Side-chain changes in a minibinder against a CopY family regulator

The target was a CopY family transcriptional regulator. Its site was mostly helical, with an exposed tyrosine, an isoleucine and several threonines, bordered by arginines from helix, strand and loop.

Target sequence: MTRIDRPAARRQGVTDEQRPRRRGQGELEALVLSALREARAPESAGWVQERLGGDLAYTTVITILTRLLAKGAVTRERSGRSFVWTPASDQAGLAAHRMRRVLDGESDREAVLASFVTSLQPDDERLLRELLGRTRAEGDD

Starting binder, 74 residues: MRLSREQQERIDELFDAFRASAGRILARRGETVAEFLIEYDEETGEIRPYYRESYPELFALYEEFKAAVEEVAQ

This is the structural model for those sequences.
Amino acid sequence: MTRIDRPAARRQGVTDEQRPRRRGQGELEALVLSALREARAPESAGWVQERLGGDLAYTTVITILTRLLAKGAVTRERSGRSFVWTPASDQAGLAAHRMRRVLDGESDREAVLASFVTSLQPDDERLLRELLGRTRAEGDD
Amino acid sequence: MRLSREQQERIDELFDAFRASAGRILARRGETVAEFLIEYDEETGEIRPYYRESYPELFALYEEFKAAVEEVAQ
């Protein structure tokens, strides 16, 4: 009769309290940060949610992003009435996002790209060729 | 289910409002919303007893935020 306080009296069958572990905050933060690194550009919390399979509630994703922001692990930028997010150490990703927004804001994307390519410095042209060749060689779509 | 862009924007606004209200409460004692959120378990709703005992109004604010989110997500 000394088992009155046993957890089994609270519930029947398998419950979250019987799983090996709850997801730790660090585990979820690592998943979100990894998703943002894979994005190669700033993305919304909705994008992150979808990238992670959609199992996390939207509010969970924005809470994790806010924790990462406070720790200095990510930055955010307002985009319309919402935010886009990027890893804090990924200044190149932020710059690339800004370039894409400029391009997306133009009706003649081909003319803009042609002008950009024509204006490349020789070192940047060589690097761009190398990077495009690498992407194609690895089968990265 | 997936949220529309408009629903996501509304939830972001609700979250910002929650952060502002909670931040004012916490700032009186030199604490931050981020520290509260770090200690909050989103799956179970559990936090350290310190927050439960010292800031019972934060539970009410966060529960109001979650209820508002549920309404937006319908």
């Amino acid at each position: 009769m000394t088992r009155i306080d046993r957890p089994a009296a609270r519930r029947q069958g398998v419950t979250d309290e019987q799983r090996p572990r709850r997801r730790g905050q660090g585990e979820l933060e690592a998943l979100v940060l990894s998703a943002l690194r894979e994005a190669r550009a700033p993305e919304s919390a909705g994008w992150v949610q979808e990238r992670l399979g959609g199992d996390l509630a939207y509010t969970t994703v924005i809470t994790i992003l806010t924790r990462l922001l406070a720790k200095g692990a990510v930055t955010r930028e307002r985009s319309g009435r919402s935010f886009v997010w990027t890893p804090a150490s990924d200044q190149a990703g932020l710059a690339a996002h800004r370039m894409r927004r400029v391009l997306d804001g133009e009706s003649d994307r081909e003319a803009v790209l042609a002008s950009f390519v024509t204006s490349l410095q020789p070192d940047d042209e060589r690097l761009l060729r190398e990077l495009l060749g690498r992407t194609r060689a690895e089968g990265d779509d | 289910m997936r949220l529309s862009r408009e629903q996501q924007e509304r939830i972001d606004e609700l979250f910002d409002a929650f952060r502002a209200s909670a931040g004012r409460i916490l700032a009186r004692r030199g604490e931050t919303v981020a520290e509260f959120l770090i200690e909050y378990d989103e799956e179970t709703g559990e936090i350290r007893p310190y927050y439960r005992e010292s800031y019972p109004e934060l539970f009410a604010l966060y529960e109001e935020f979650k209820a508002a989110v549920e309404e937006v997500a319908q």

All structures and effects on binding described here came from computational prediction, not laboratory measurement.

At the start, binder Leu3, Gln8, Ile11 and Asp12 gathered around target Tyr58, while binder Phe15 lay against target Ile62 and Thr66. The binder's second helix and the following loop met the surface around target Thr63 and Arg67. Each trial was built on the best design so far, which I call the reference, and compared with it.

The first trial combined F15T and Y40F, and here predicted binding dropped sharply. Binder Phe15, in the first helix, had covered target Ile62 and Thr66, whereas binder Tyr40, in the second, only grazed target Gln25 and Arg67. The variant could not be placed reliably. I suspect the loss of the large ring at position 15, but the changes were not separated.

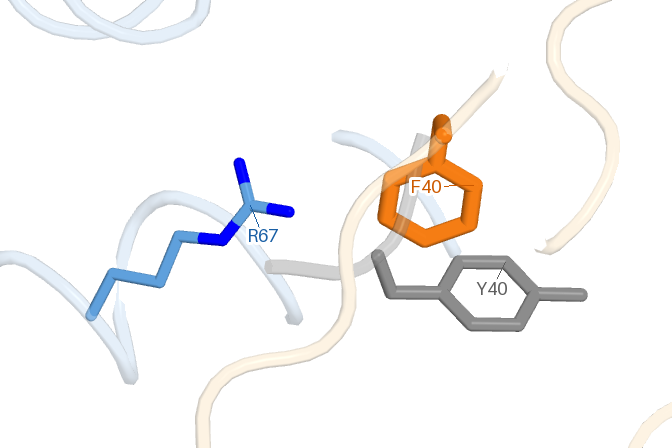
Y40F near target Arg67, with the variant laid onto the earlier pose, the old side chain gray, the new one orange and the target blue. Dashes in these pictures mark polar contacts in a single prediction; only those that persist from model to model count as bonds in the text.

Following R2M and D12K, the modelled complex was far less stable. Binder Arg2 had no consistent partner, but Asp12 in the first helix had hydrogen-bonded to target Tyr58 and Ser82. No convincing pose emerged. Lysine cannot accept hydrogen bonds as aspartate does and would bring positive charge toward target arginines, making it the likelier culprit.

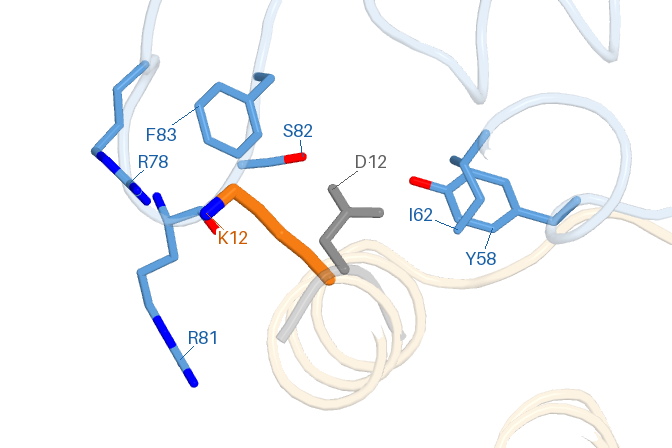
D12K laid onto the earlier pose, among target Tyr58, Arg78, Arg81 and Ser82.

With A17E, binding was predicted to be comparable. Neither side chain at this first-helix position made lasting contact with the target. The pose moved and binder Asp41 lost its salt bridge to target Arg22, apparently at little cost. The change was not kept.

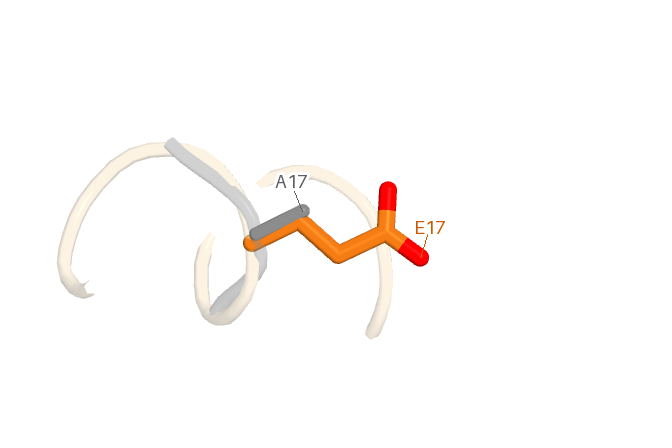
A17E, with the old binder laid onto the new pose and no target residue near enough to draw.

For the D12M variant, predicted affinity fell steeply. It had no dependable pose, and this time position 12 had changed alone. Methionine offers nonpolar bulk but cannot reproduce the hydrogen bonds to target Tyr58 and Ser82. Together with the lysine result, this suggested a need for a short, acidic hydrogen-bond acceptor.

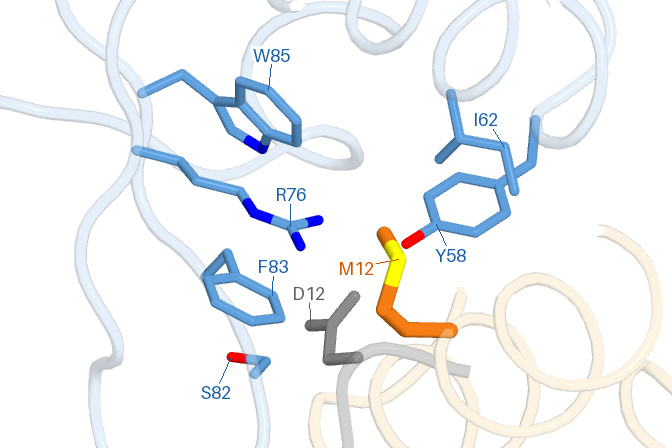
D12M beside target Tyr58, Ile62, Ser82 and Phe83.

In the model, Q8N appeared to leave the binder much worse at binding. Gln8, in the binder's first helix, had rested on target Tyr58, and the variant found no well-defined placement. Asparagine keeps the amide but is one carbon shorter, so the problem may have been reach.

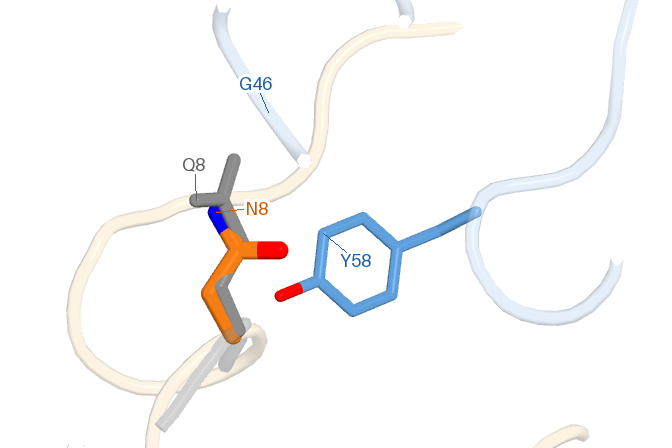
Q8N laid onto the earlier pose, near target Gly46 and Tyr58.

If I had to sum up the prediction for R19D in a word, it would be worse. Binder Arg19, in the first helix, had leaned on target Thr66, close to the like charge of target Arg76. Reversing the charge looked reasonable on paper, yet it left the pose uncertain. Aspartate's short reach and poor fit in helices may have outweighed any attraction.

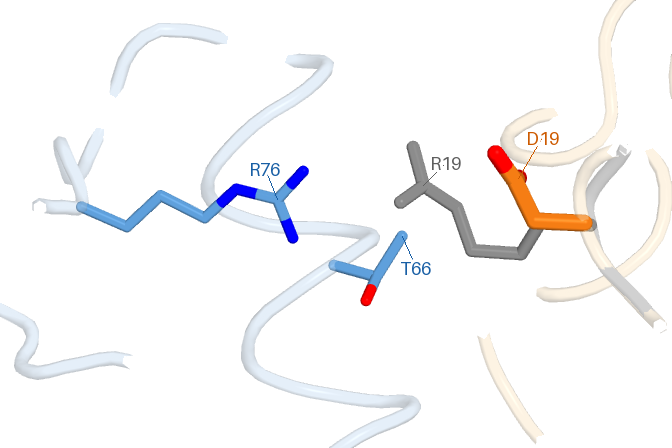
R19D laid onto the earlier pose, beside target Thr66 and Arg76.

Next came Q8R, E13R and F15V together, which greatly lowered predicted binding. These first-helix changes replaced the glutamine on target Tyr58, put a positive charge where binder Glu13 had brushed target Arg81, and shrank the group covering target Ile62 and Thr66. With no trustworthy pose I could not divide the blame, although both variants lacking binder Phe15 had fared badly.

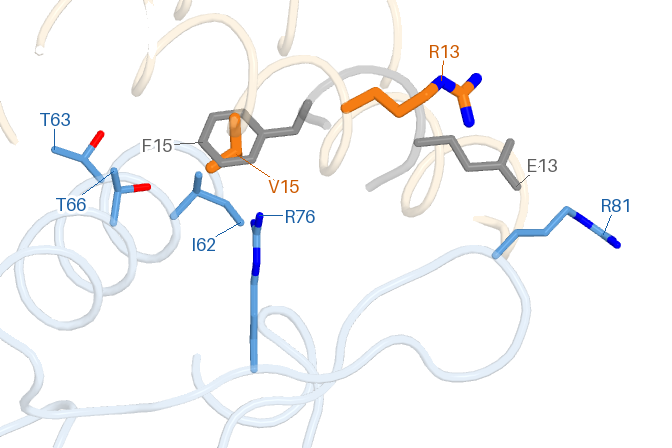
F15V and E13R with target Ile62, Thr63, Thr66, Arg76 and Arg81.

Following E9R, the computed complex was about equally stable. Binder Glu9, in the first helix, had formed a salt bridge with target Arg81. Arginine gave that up but still lay against the same residue, and in the shifted pose binder Tyr40 reached target Leu28. Either the bridge mattered little or the new packing compensated. The starting design remained the reference.

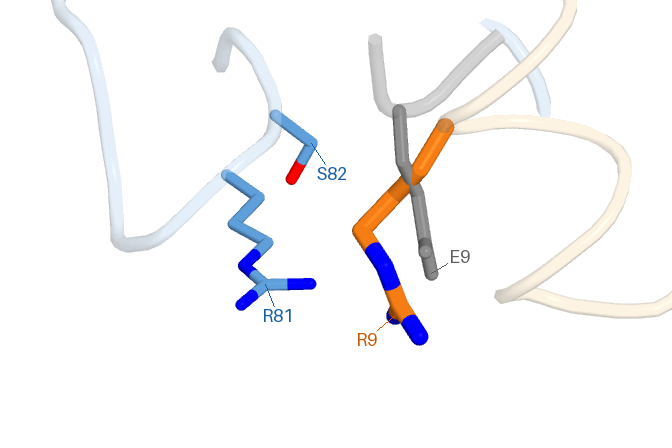
E9R next to target Arg81 and Ser82.

With R2K, binding was predicted to be better. Arg2, in the binder's opening loop, had lacked a steady partner, whereas lysine formed a salt bridge with target Glu50. The pose also moved, bringing binder Phe36, Ile38 and Tyr40 against target Arg67, Thr63 and Leu28, respectively, while binder Leu37 left target Thr66. Since the charge was unchanged, the gain presumably came from geometry, at the bridge or in this repacking. The variant became the reference.

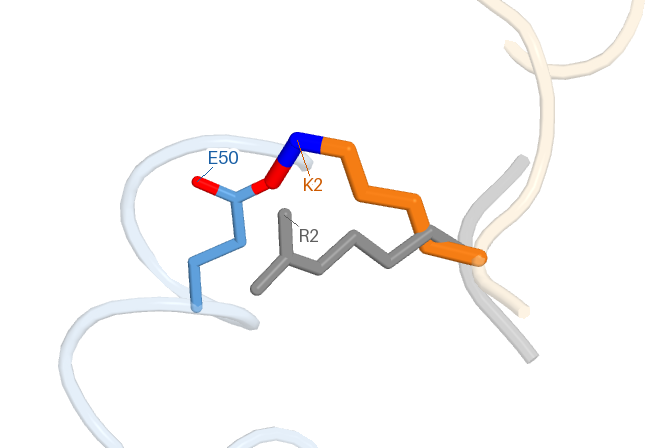
R2K and target Glu50, with the old binder laid onto the new pose.

For the variant with I11V and R52Y, predicted affinity fell relative to the new reference. The smaller valine in the first helix still touched target Tyr58, and position 52 in the third helix had no regular contact before or after. As the pose shifted, binder Phe36 and Tyr40 came off target Arg67, and binder Glu42 lost a hydrogen bond to the backbone of target Leu28. Thinner packing on the tyrosine was a plausible cause, but neither change was tested alone.

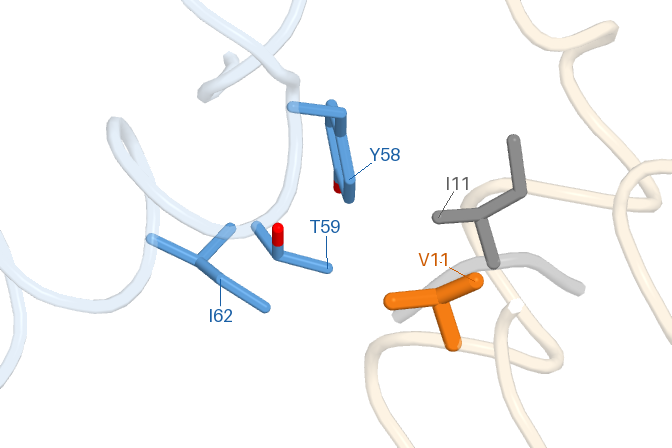
I11V with target Tyr58, Thr59 and Ile62.

In the model, E42N with I47P appeared to weaken binding. Both lay in the loop after the binder's second helix. Binder Glu42 had contacted target Gly24 and Leu28 and hydrogen-bonded to the backbone of target Gln25 and Leu28, whereas asparagine bonded to target Arg67 instead. Binder Ile47 had sat on target Thr59 and Thr60, contacts that proline did not keep. Proline also restricts the backbone, so either change could have unsettled the loop.

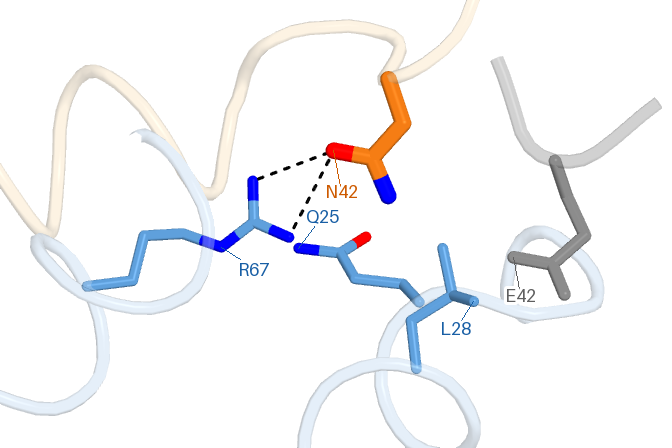
E42N near target Gln25, Leu28 and Arg67, with the old binder laid onto the new pose.

My word for the predicted effect of R19L, D41M and Y50E together would be better. In the binder's loop, Asp41 had only skimmed target Leu28, whereas Met41 settled on target Thr63 and hydrogen-bonded through its backbone to target Arg67. Binder Leu19 kept little of the arginine's contact with target Thr66, but it suited a helix and removed a positive charge facing a basic surface. Binder position 50, in the third helix, still had no steady contact.

In the new pose, binder Leu37 engaged target Thr66 and Arg67, while the packing that binder Phe36, Ile38 and Tyr40 had gained with R2K was lost. No single change could take the credit, and all three were carried forward.

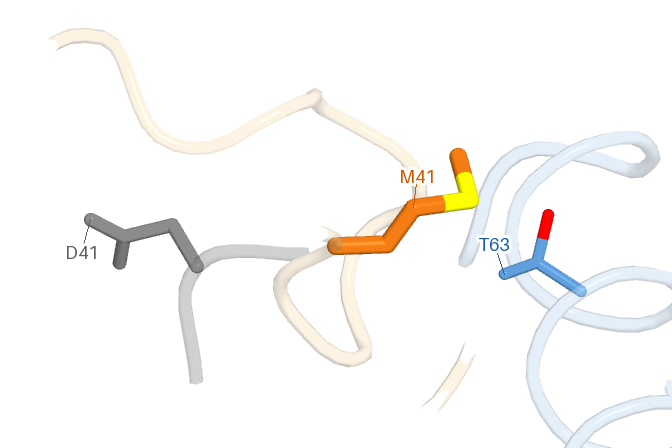
D41M and target Thr63, with the old binder laid onto the new pose.

Pairing L37H with E42L lowered predicted binding severely. Leu37, in the binder's second helix, had nestled against target Thr66 and Arg67, with a backbone hydrogen bond to the latter, and histidine held none of this. Binder Leu42 reached target Thr63 and Thr66, where glutamate had made only glancing contacts, but the shift took binder Ile38 off target Lys71 and binder Met41 off target Thr63 and Arg67. The new leucine apparently could not stand in for the old one.

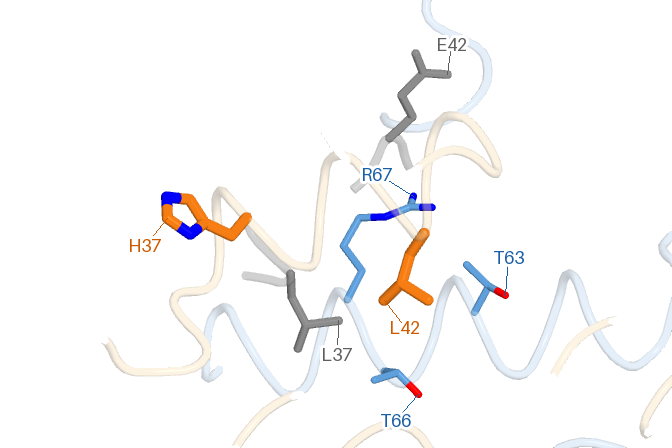
L37H and E42L near target Thr63, Thr66 and Arg67, with the old binder laid onto the new pose.

Following E42D and E43A, the modelled complex was more stable. In the binder's loop, Glu43 had hydrogen-bonded to the backbone of target Gly26, Leu28 and Glu29, but sat close to that glutamate's negative charge. Alanine instead tucked against target Gly24 and Gln25. Binder Asp42, replacing a loosely engaged glutamate, took over the backbone hydrogen bond to target Arg67 from binder Met41, which also left target Thr63. Relief of repulsion may have outweighed the lost hydrogen bonds, though the changes were not separated. Both entered the reference.

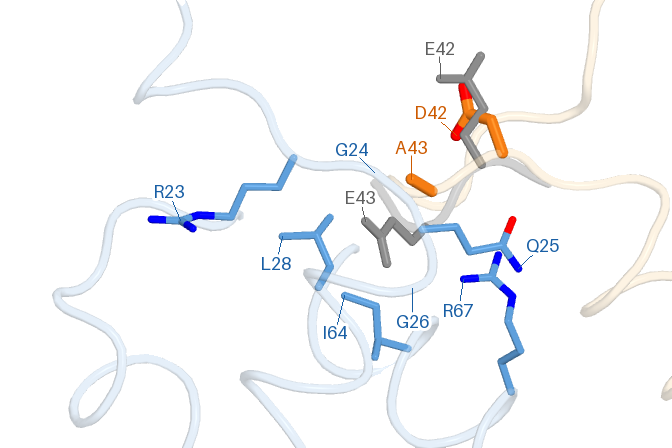
E43A and E42D with target Gly24, Gln25, Gly26, Leu28 and Arg67.

With Q8M, binding was expected to be comparable. Like glutamine, methionine lay against target Tyr58, and it also reached target Gly46. Set beside the asparagine result in an earlier background, this suggested that length mattered more than the amide at position 8. The reference kept glutamine.

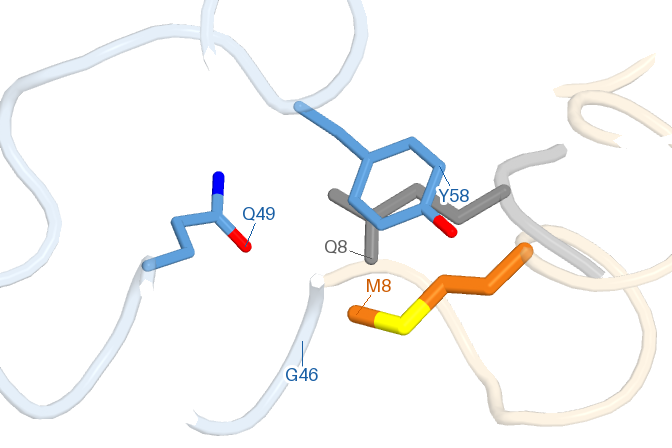
Q8M beside target Gly46, Gln49 and Tyr58.

For the variant with L3I and T44D, predicted affinity fell far below the reference. Isoleucine in the opening loop preserved leucine's contact with target Tyr58. In the later loop, binder Thr44 had made a backbone hydrogen bond to target Thr60, whereas aspartate scarcely reached target Leu28 and Thr60. The altered pose added some packing on target Thr63 and Ala70 but brought binder Arg48 near the like charge of target Arg19. I suspect the lost hydrogen bond, without being able to clear L3I.

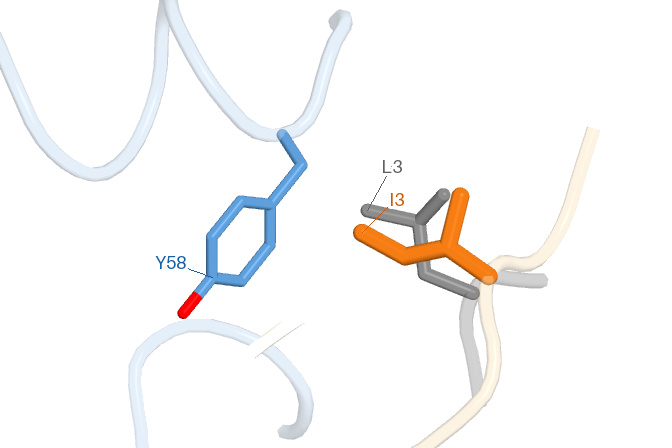
L3I and target Tyr58, with the old binder laid onto the new pose.

The best design overall carried R2K, R19L, D41M, E42D, E43A and Y50E. It ranked far above the start in predicted binding, with a confidently modelled interface.

Final binder: MKLSREQQERIDELFDAFLASAGRILARRGETVAEFLIEYMDATGEIRPEYRESYPELFALYEEFKAAVEEVAQ

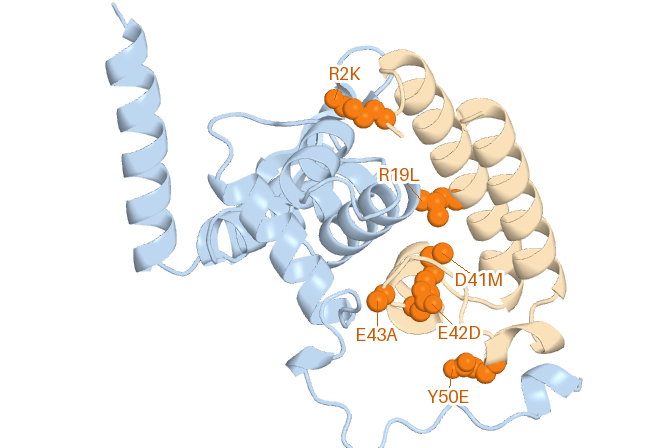
The final complex, with the target pale blue, the binder pale orange and side chains that differ from the start as orange spheres.

Taken together, the predictions favored a binder that surrounded target Tyr58, with aspartate at position 12 to bond to it and to target Ser82, a side chain as long as glutamine or methionine at 8, and probably leucine at 3 and isoleucine at 11. On the evidence of combined changes, they also favored nonpolar Phe15 and Leu37 on the binder, over the target helix bearing Ile62 and Thr66. At the edges, the preferred design had lysine at position 2 facing target Glu50, an uncharged leucine at 19, and a loop with methionine at 41 and compact residues at 42 to 44, whose backbone bonded to target Arg67 and Thr60. The changes to avoid were replacing the aspartate at 12, shortening position 8 and putting aspartate at 19, and, less certainly, shrinking 15, making 37 polar, or placing aspartate at 44 or proline at 47.